A tyrosine on a strand of the target, flanked by a phenylalanine and a leucine, lay where both helices of a 65-residue minibinder met its surface. The target was a DUF5397 family protein from Acidithiobacillus. All structures were computed, and every effect on binding reflects a calculated interface score rather than a measurement.

Target sequence: MPPLLENVLYNHEIRRVPMQPHIAGFPHPELIGTFRQFGPFGIPYQILKEGHDTVKGWTVEIEVPQTGERLEYPLKDALDDPEAR

Starting binder: MSEEEKEKAYKQLLFFEKRILKAYSELQDDDDDDDDDEDDLEMLESYMRIYRIILKIMLELYENS

This is the structural model for those sequences.
């Protein structure tokens, strides 16, 4: 197959097209619905669903039950965080 | 959990302060304003929101103690 996509990226690599890494789907769907805590010190949050794929990696949407606040949170940090449940 | 909650909350604040400073410095390290500024800002915003959530919980614990 010809590398047409590579040719487009080479010609416009910085200006118009943002970097588009391969997206195979959310790599850790098993985390959805689980509870973890922010670092080793223990305010719990729940992972509600996958967020989106970024240049820095995936995010997840989390909710802090104590406040009801929802935010996006880097998946890498969620993987480092210990389980709360 | 309650006995150590203030100390744990303080350590969480320090932990996220380091993450915030690191994320902010990464925005400044590349002196170009290009392709992943939106993702960098989003990550910084996420850490700052978590920091405020932790502060909010600490203030509620102080108010109730």
């Amino acid at each position: 197959m010809p590398p047409l996509l590579e040719n487009v990226l080479y010609n416009h690599e910085i200006r118009r097209v943002p970097m588009q890494p391969h997206i195979a789907g959310f790599p850790h769907p098993e985390l959805i619905g689980t509870f973890r805590q922010f670092g080793p010190f223990g305010i719990p949050y729940q992972i509600l669903k996958e967020g989106h794929d970024t240049v820095k990696g995936w995010t997840v949407e989390i909710e802090v039950p104590q406040t009801g606040e929802r935010l996006e949170y880097p998946l890498k940090d969620a993987l480092d965080d210990p389980e709360a449940r | 959990m309650s006995e150590e909650e203030k100390e744990k909350a303080y350590k969480q604040l320090l932990f996220f302060e380091k993450r915030i400073l690191k994320a902010y410095s990464e925005l400044q390290d590349d002196d170009d304003d290009d392709d992943d500024d939106e993702d960098d800002l989003e990550m910084l915003e996420s850490y700052m929101r978590i920091y405020r959530i932790i502060l909010k919980i600490m203030l509620e614990l102080y108010e109730n103690s």

That tyrosine, the target's Tyr73, was contacted by Phe16 and Arg19 from the binder's first helix and Ile50 from its second. Each round made replacements in the template, meaning the best design so far.

Round 1 introduced F15M, which scored above the starting design. In the first helix, Phe15 had rested against the target's loop residue Gly39, whereas methionine only grazed Phe38 and Gly39. Elsewhere, binder Glu26 gained a salt bridge to target Lys56, so the flexible side chain may have let the helix settle differently. F15M was kept.

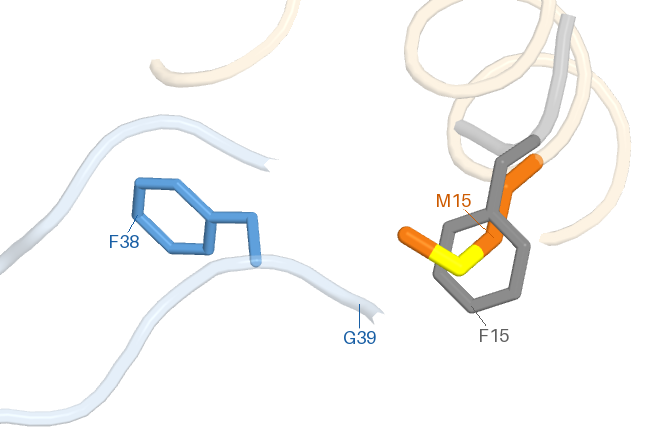
F15M beside target Phe38 and Gly39, with the old side chain gray, the new one orange and target residues blue. These views use one predicted model apiece and draw its polar contacts as dashes; the description keeps to bonds found in a majority of the models.

Round 2 tried E42S in the second helix and ranked level with the template. Glu42 had hydrogen-bonded to target His52 while sitting near the like charge of target Glu72. Serine made no lasting contact, so the lost bond and the relieved repulsion may have cancelled. Glu42 stayed.

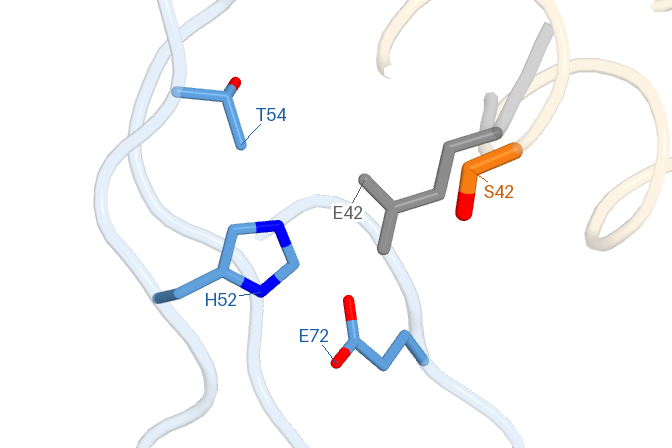
E42S with target His52, Thr54 and Glu72.

In round 3, D36E left the score essentially unchanged. Asp36, early in the second helix, brushed target Val55, and the longer glutamate brushed target Lys56 as well without forming a salt bridge. It was not adopted.

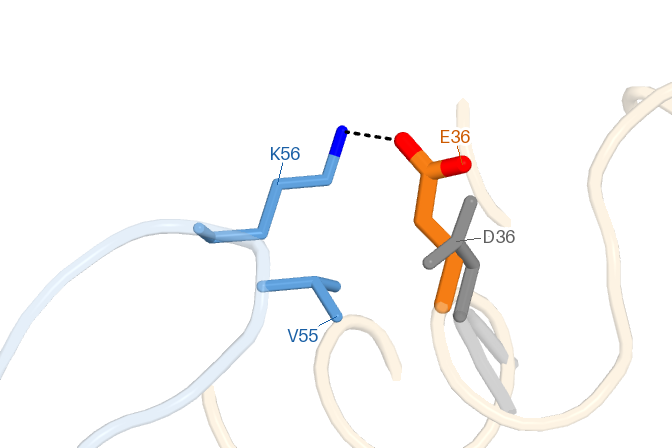
D36E near target Val55 and Lys56.

Round 4, R19Y, ranked far worse and was discarded. From the first helix, Arg19 had hydrogen-bonded to target Tyr73 and lain against target Asp77. The variant could not be placed reliably, but a rigid, neutral ring plausibly suited this acidic spot less than a flexible cation did.

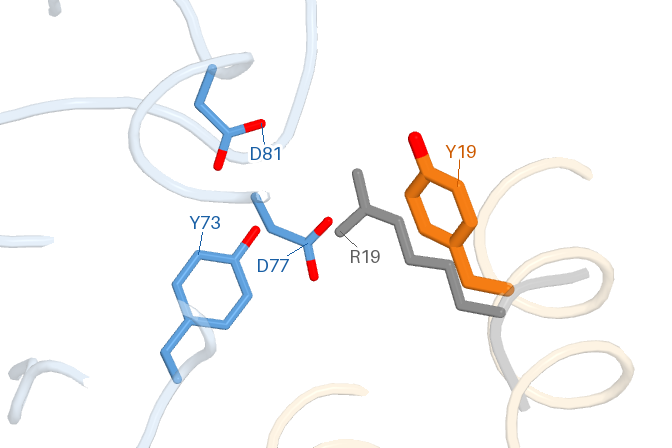
R19Y laid onto the earlier design's pose, with target Tyr73, Asp77 and Asp81.

Round 5 combined K8N, L14A and M43E, and was superior by the score. In the first helix, position 8 still lay against target Phe41 and position 14 still had no steady partner. In the second, Met43 had packed against target Pro74, whereas Glu43 formed salt bridges with target Lys56 and Lys76. That pairing was a likely explanation, though this round did not isolate it. All three replacements entered the template.

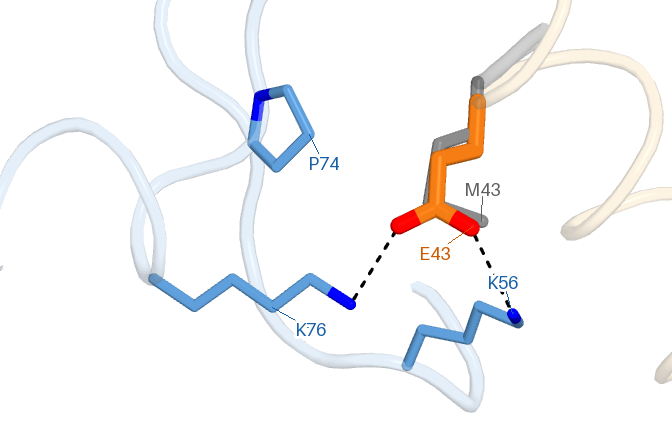
M43E with target Lys56, Pro74 and Lys76.

Round 6 repeated D36E on the new template and scored about the same. Glutamate turned a light touch on target Val55 into fuller packing, apparently too little to matter, and Asp36 remained.

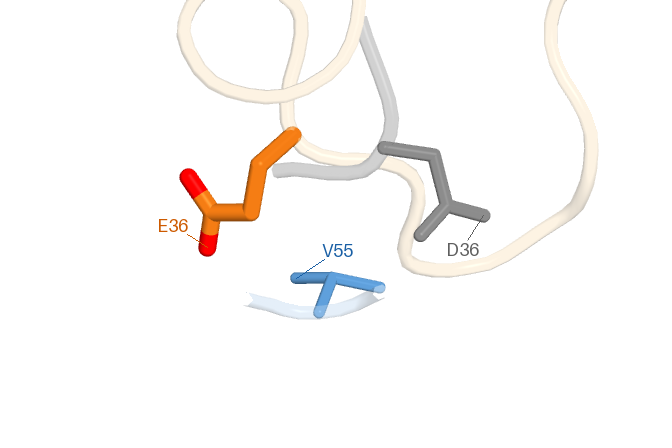
D36E beside target Val55.

In round 7, the binder replacement K56R made no real difference to the ranking. The binder's Lys56, late in the second helix, had no stable contact in the template, while arginine formed a salt bridge with target Glu69. Such a pair may gain little where water competes for both charges. The lysine was retained.

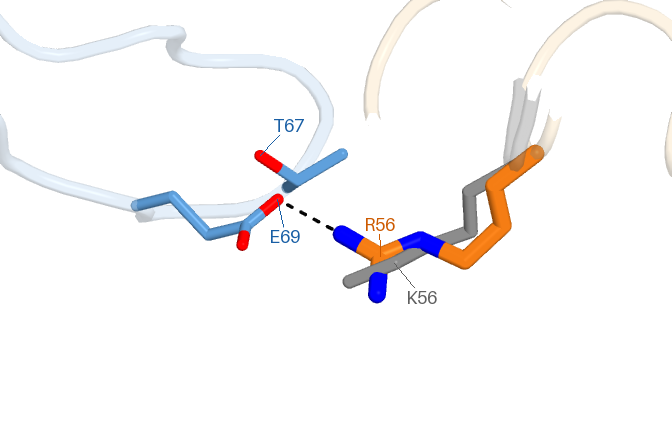
Binder K56R with target Thr67 and Glu69.

Round 8 paired D35F with S46K and scored far below the template. Asp35, in the binder's loop, had only skimmed target Val55, while Ser46 in the second helix had hydrogen-bonded to the backbone of target Glu72. No dependable complex emerged. Lysine may have been too long for such a close approach to the strand, although D35F could also have contributed. Both were dropped.

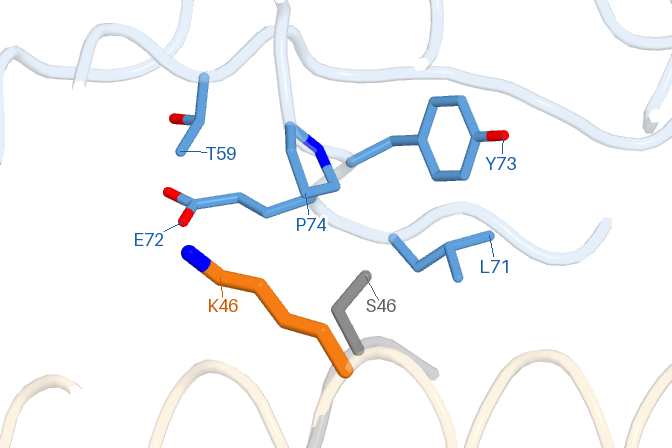
S46K with target Thr59, Leu71, Glu72, Tyr73 and Pro74.

Round 9 brought together E26V, S46K and R49V, which ranked far worse and were rejected. Besides the Ser46 hydrogen bond, the template had a salt bridge from Glu26 to target Lys56, and its Arg49 bonded to the backbone of target Arg70 while leaning on Leu71. Valine side chains could supply neither polar interaction, and the variant's placement was uncertain. S46K again came under suspicion, but had not been tested alone.

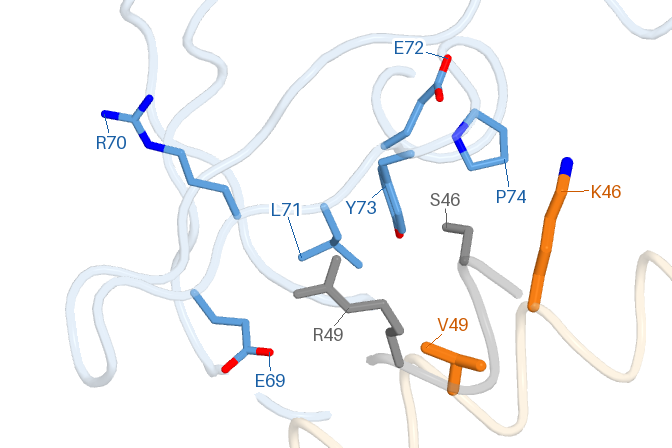
S46K and R49V along the target stretch from Glu69 to Pro74.

In round 10, N8W with I53Q was far inferior by the score. Asn8 had touched target Phe41, and Ile53 in the second helix had packed against target Val64 and Glu69. Without a trustworthy model of the variant, either tryptophan's bulk or a polar amide beside Val64 could have been responsible. The template stood.

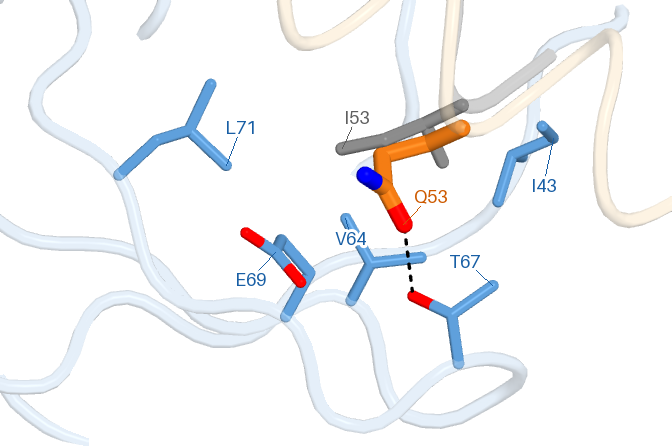
I53Q with target Ile43, Val64, Thr67, Glu69 and Leu71.

Round 11 tested K11L, D36E and K56R, and scored on a par with the template. Leucine grazed target Phe41 as Lys11 had, Glu36 rested on target Val55, and binder Arg56 this time found no steady partner. The interface had hardly changed, and none was kept.

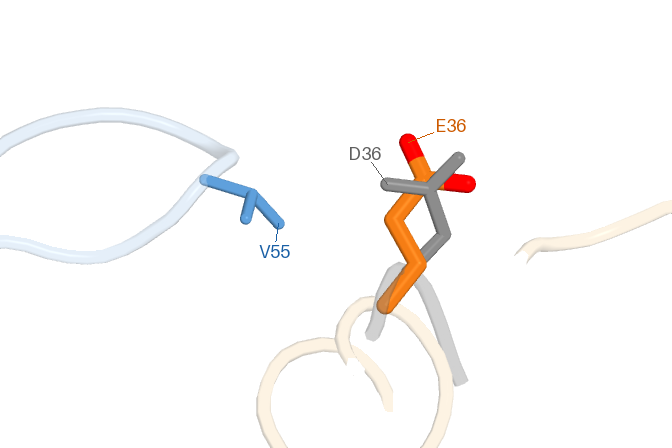
D36E next to target Val55.

Round 12, F16D with K56Y, ranked far worse and yielded no reliable binding geometry. Phe16 had nestled against target Phe38 and Tyr73, whereas binder Lys56 had no persistent contact. Putting a charge into that aromatic patch was therefore the likelier cause, though the replacements were not separated. Neither went forward.

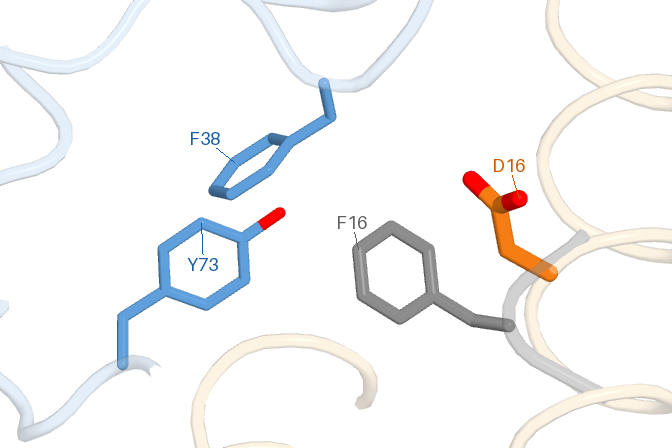
F16D laid onto the earlier design's pose, with target Phe38 and Tyr73.

Round 13 made D30V in the loop and D37H in the second helix, and the pair scored above the template. Neither position held a target contact before or after, although binder Asp36 now packed against target Val55. The contacts explained little, but thinning a long run of acidic residues may have eased repulsion within the binder. Both were carried forward.

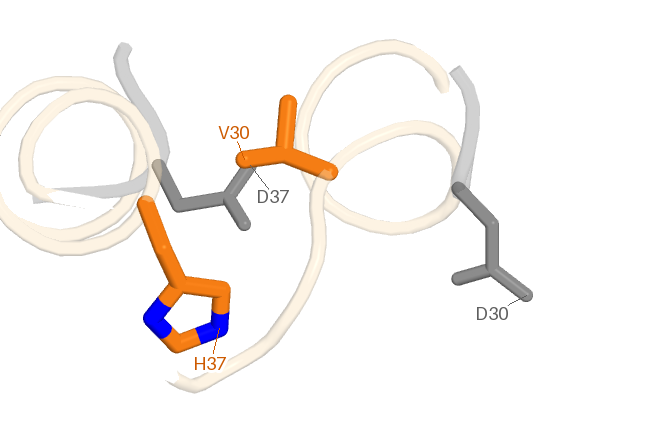
D30V and D37H, with the old binder laid onto the new pose and no target residue close enough to draw.

In round 14, E43A was inferior by the score. Alanine lost the packing against target Lys56 and the salt bridges to target Lys56 and Lys76, and made nothing in their place. This single replacement supported the reading of round 5, that an acid suited these lysines. Glu43 stayed.

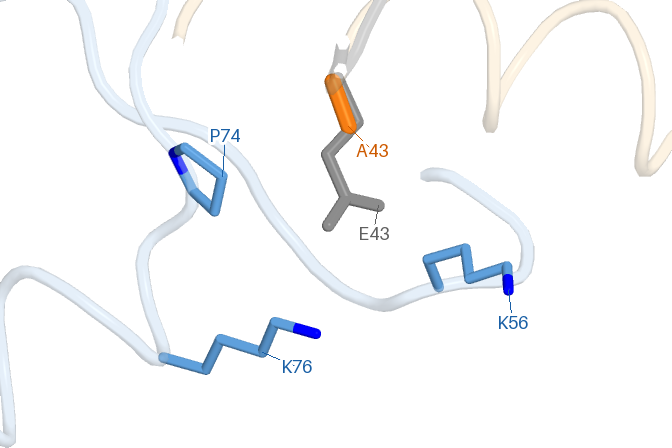
E43A with target Lys56, Pro74 and Lys76.

Round 15 tried D40L in the second helix, which ranked better and joined the template. Asp40 had both packed against target Lys56 and formed a salt bridge with it. Leucine kept only the packing, while binder Lys11 settled onto target Phe41. With binder Glu26 and Glu43 already pairing with that target lysine, covering its hydrocarbon stem may have been worth more than another charge.

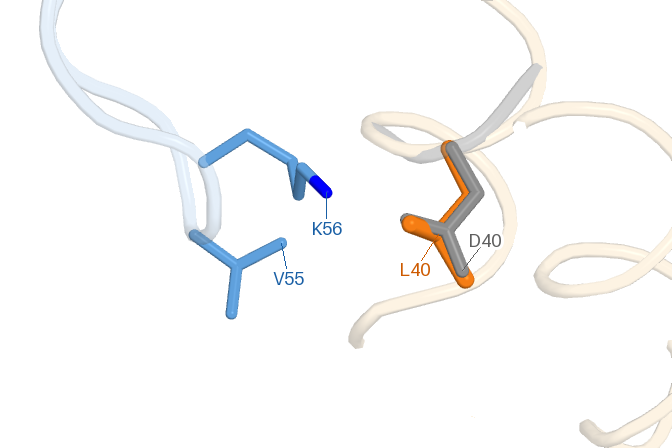
D40L beside target Val55 and Lys56.

In round 16, R52D scored level with the template and was not retained. Neither side chain at this second-helix position engaged the target steadily, which probably explained the tolerance for a reversed charge.

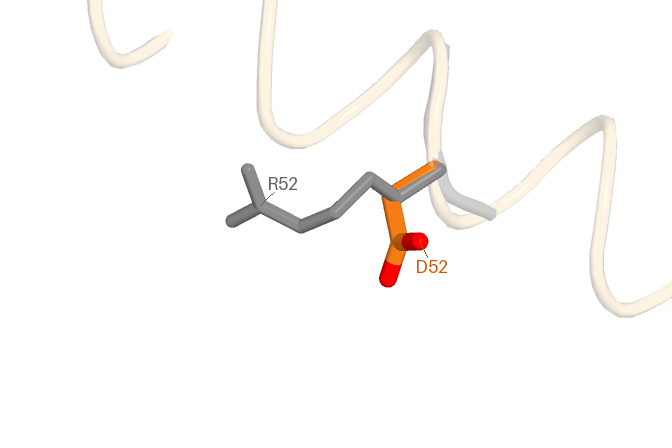
R52D, with no target residue near enough to draw.

Round 17 introduced F16Y and scored below the template. Tyrosine still packed against target Phe38 but met Tyr73 through a hydrogen bond instead. Binder Arg19 lost its own bond to Tyr73, and Met15 lost its packing against target Phe38 and Gly39, although binder Ile54 gained contact with target Ile43. The added hydroxyl seemed to disturb its neighbours, so Phe16 remained.

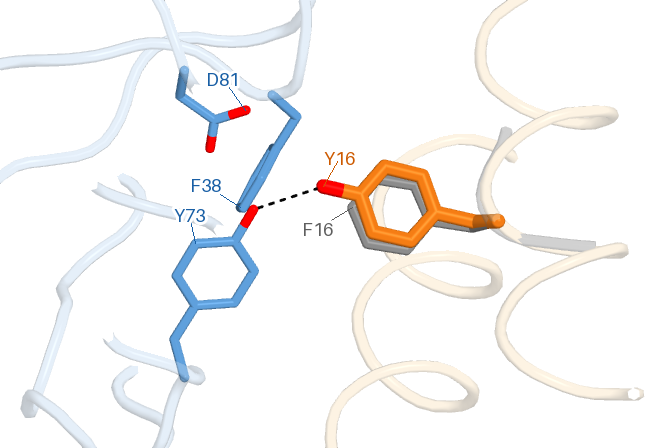
F16Y with target Phe38 and Tyr73.

Round 18 combined Y24E and L27V, and ranked about the same. Neither first-helix position had a lasting target contact in either design. Binder Lys11 lost its packing against target Phe41 at no evident cost, and the template was left unchanged.

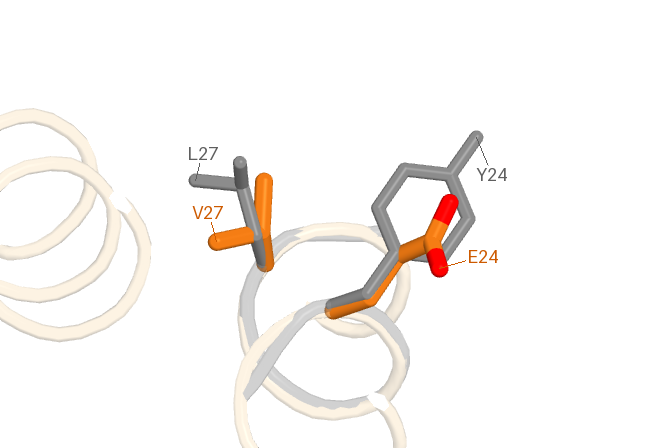
Y24E and L27V, with no target residue within drawing distance.

The best design came from round 15 and carried K8N, L14A, F15M, D30V, D37H, D40L and M43E. It ranked far better than the start, and its interface was predicted with confidence.

Final binder: MSEEEKENAYKQLAMFEKRILKAYSELQDVDDDDDDHEDLLEELESYMRIYRIILKIMLELYENS

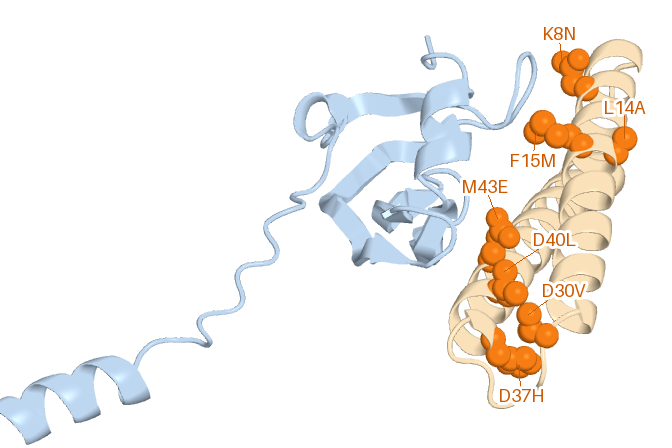
The final complex, with the target pale blue, the binder pale orange and side chains that differ from the start as orange spheres.

Against this target, the predictions favored a hydrophobic centre with polar partners around it. Binder Phe16 and Ile50 covered target Phe38 and Tyr73, with flexible Met15 alongside and Arg19 reaching target Tyr73 and Asp77. Small, polar Ser46 met the target's strand backbone, while binder Tyr47, Arg49, Ile53 and Ile57 extended the packing, though none of these five, nor Ile50, was tested alone. Around target Lys56 and Lys76, the preferred arrangement was glutamate at binder position 43, supported by Glu26, with leucine at 40.

The predictions disfavored tyrosine at binder positions 16 or 19 and alanine at 43, as well as combinations that put aspartate at 16, lysine at 46 or glutamine at 53. Added contacts from binder positions 36 and 56 brought no computed gain, whereas a less acidic connection between the helices was favored.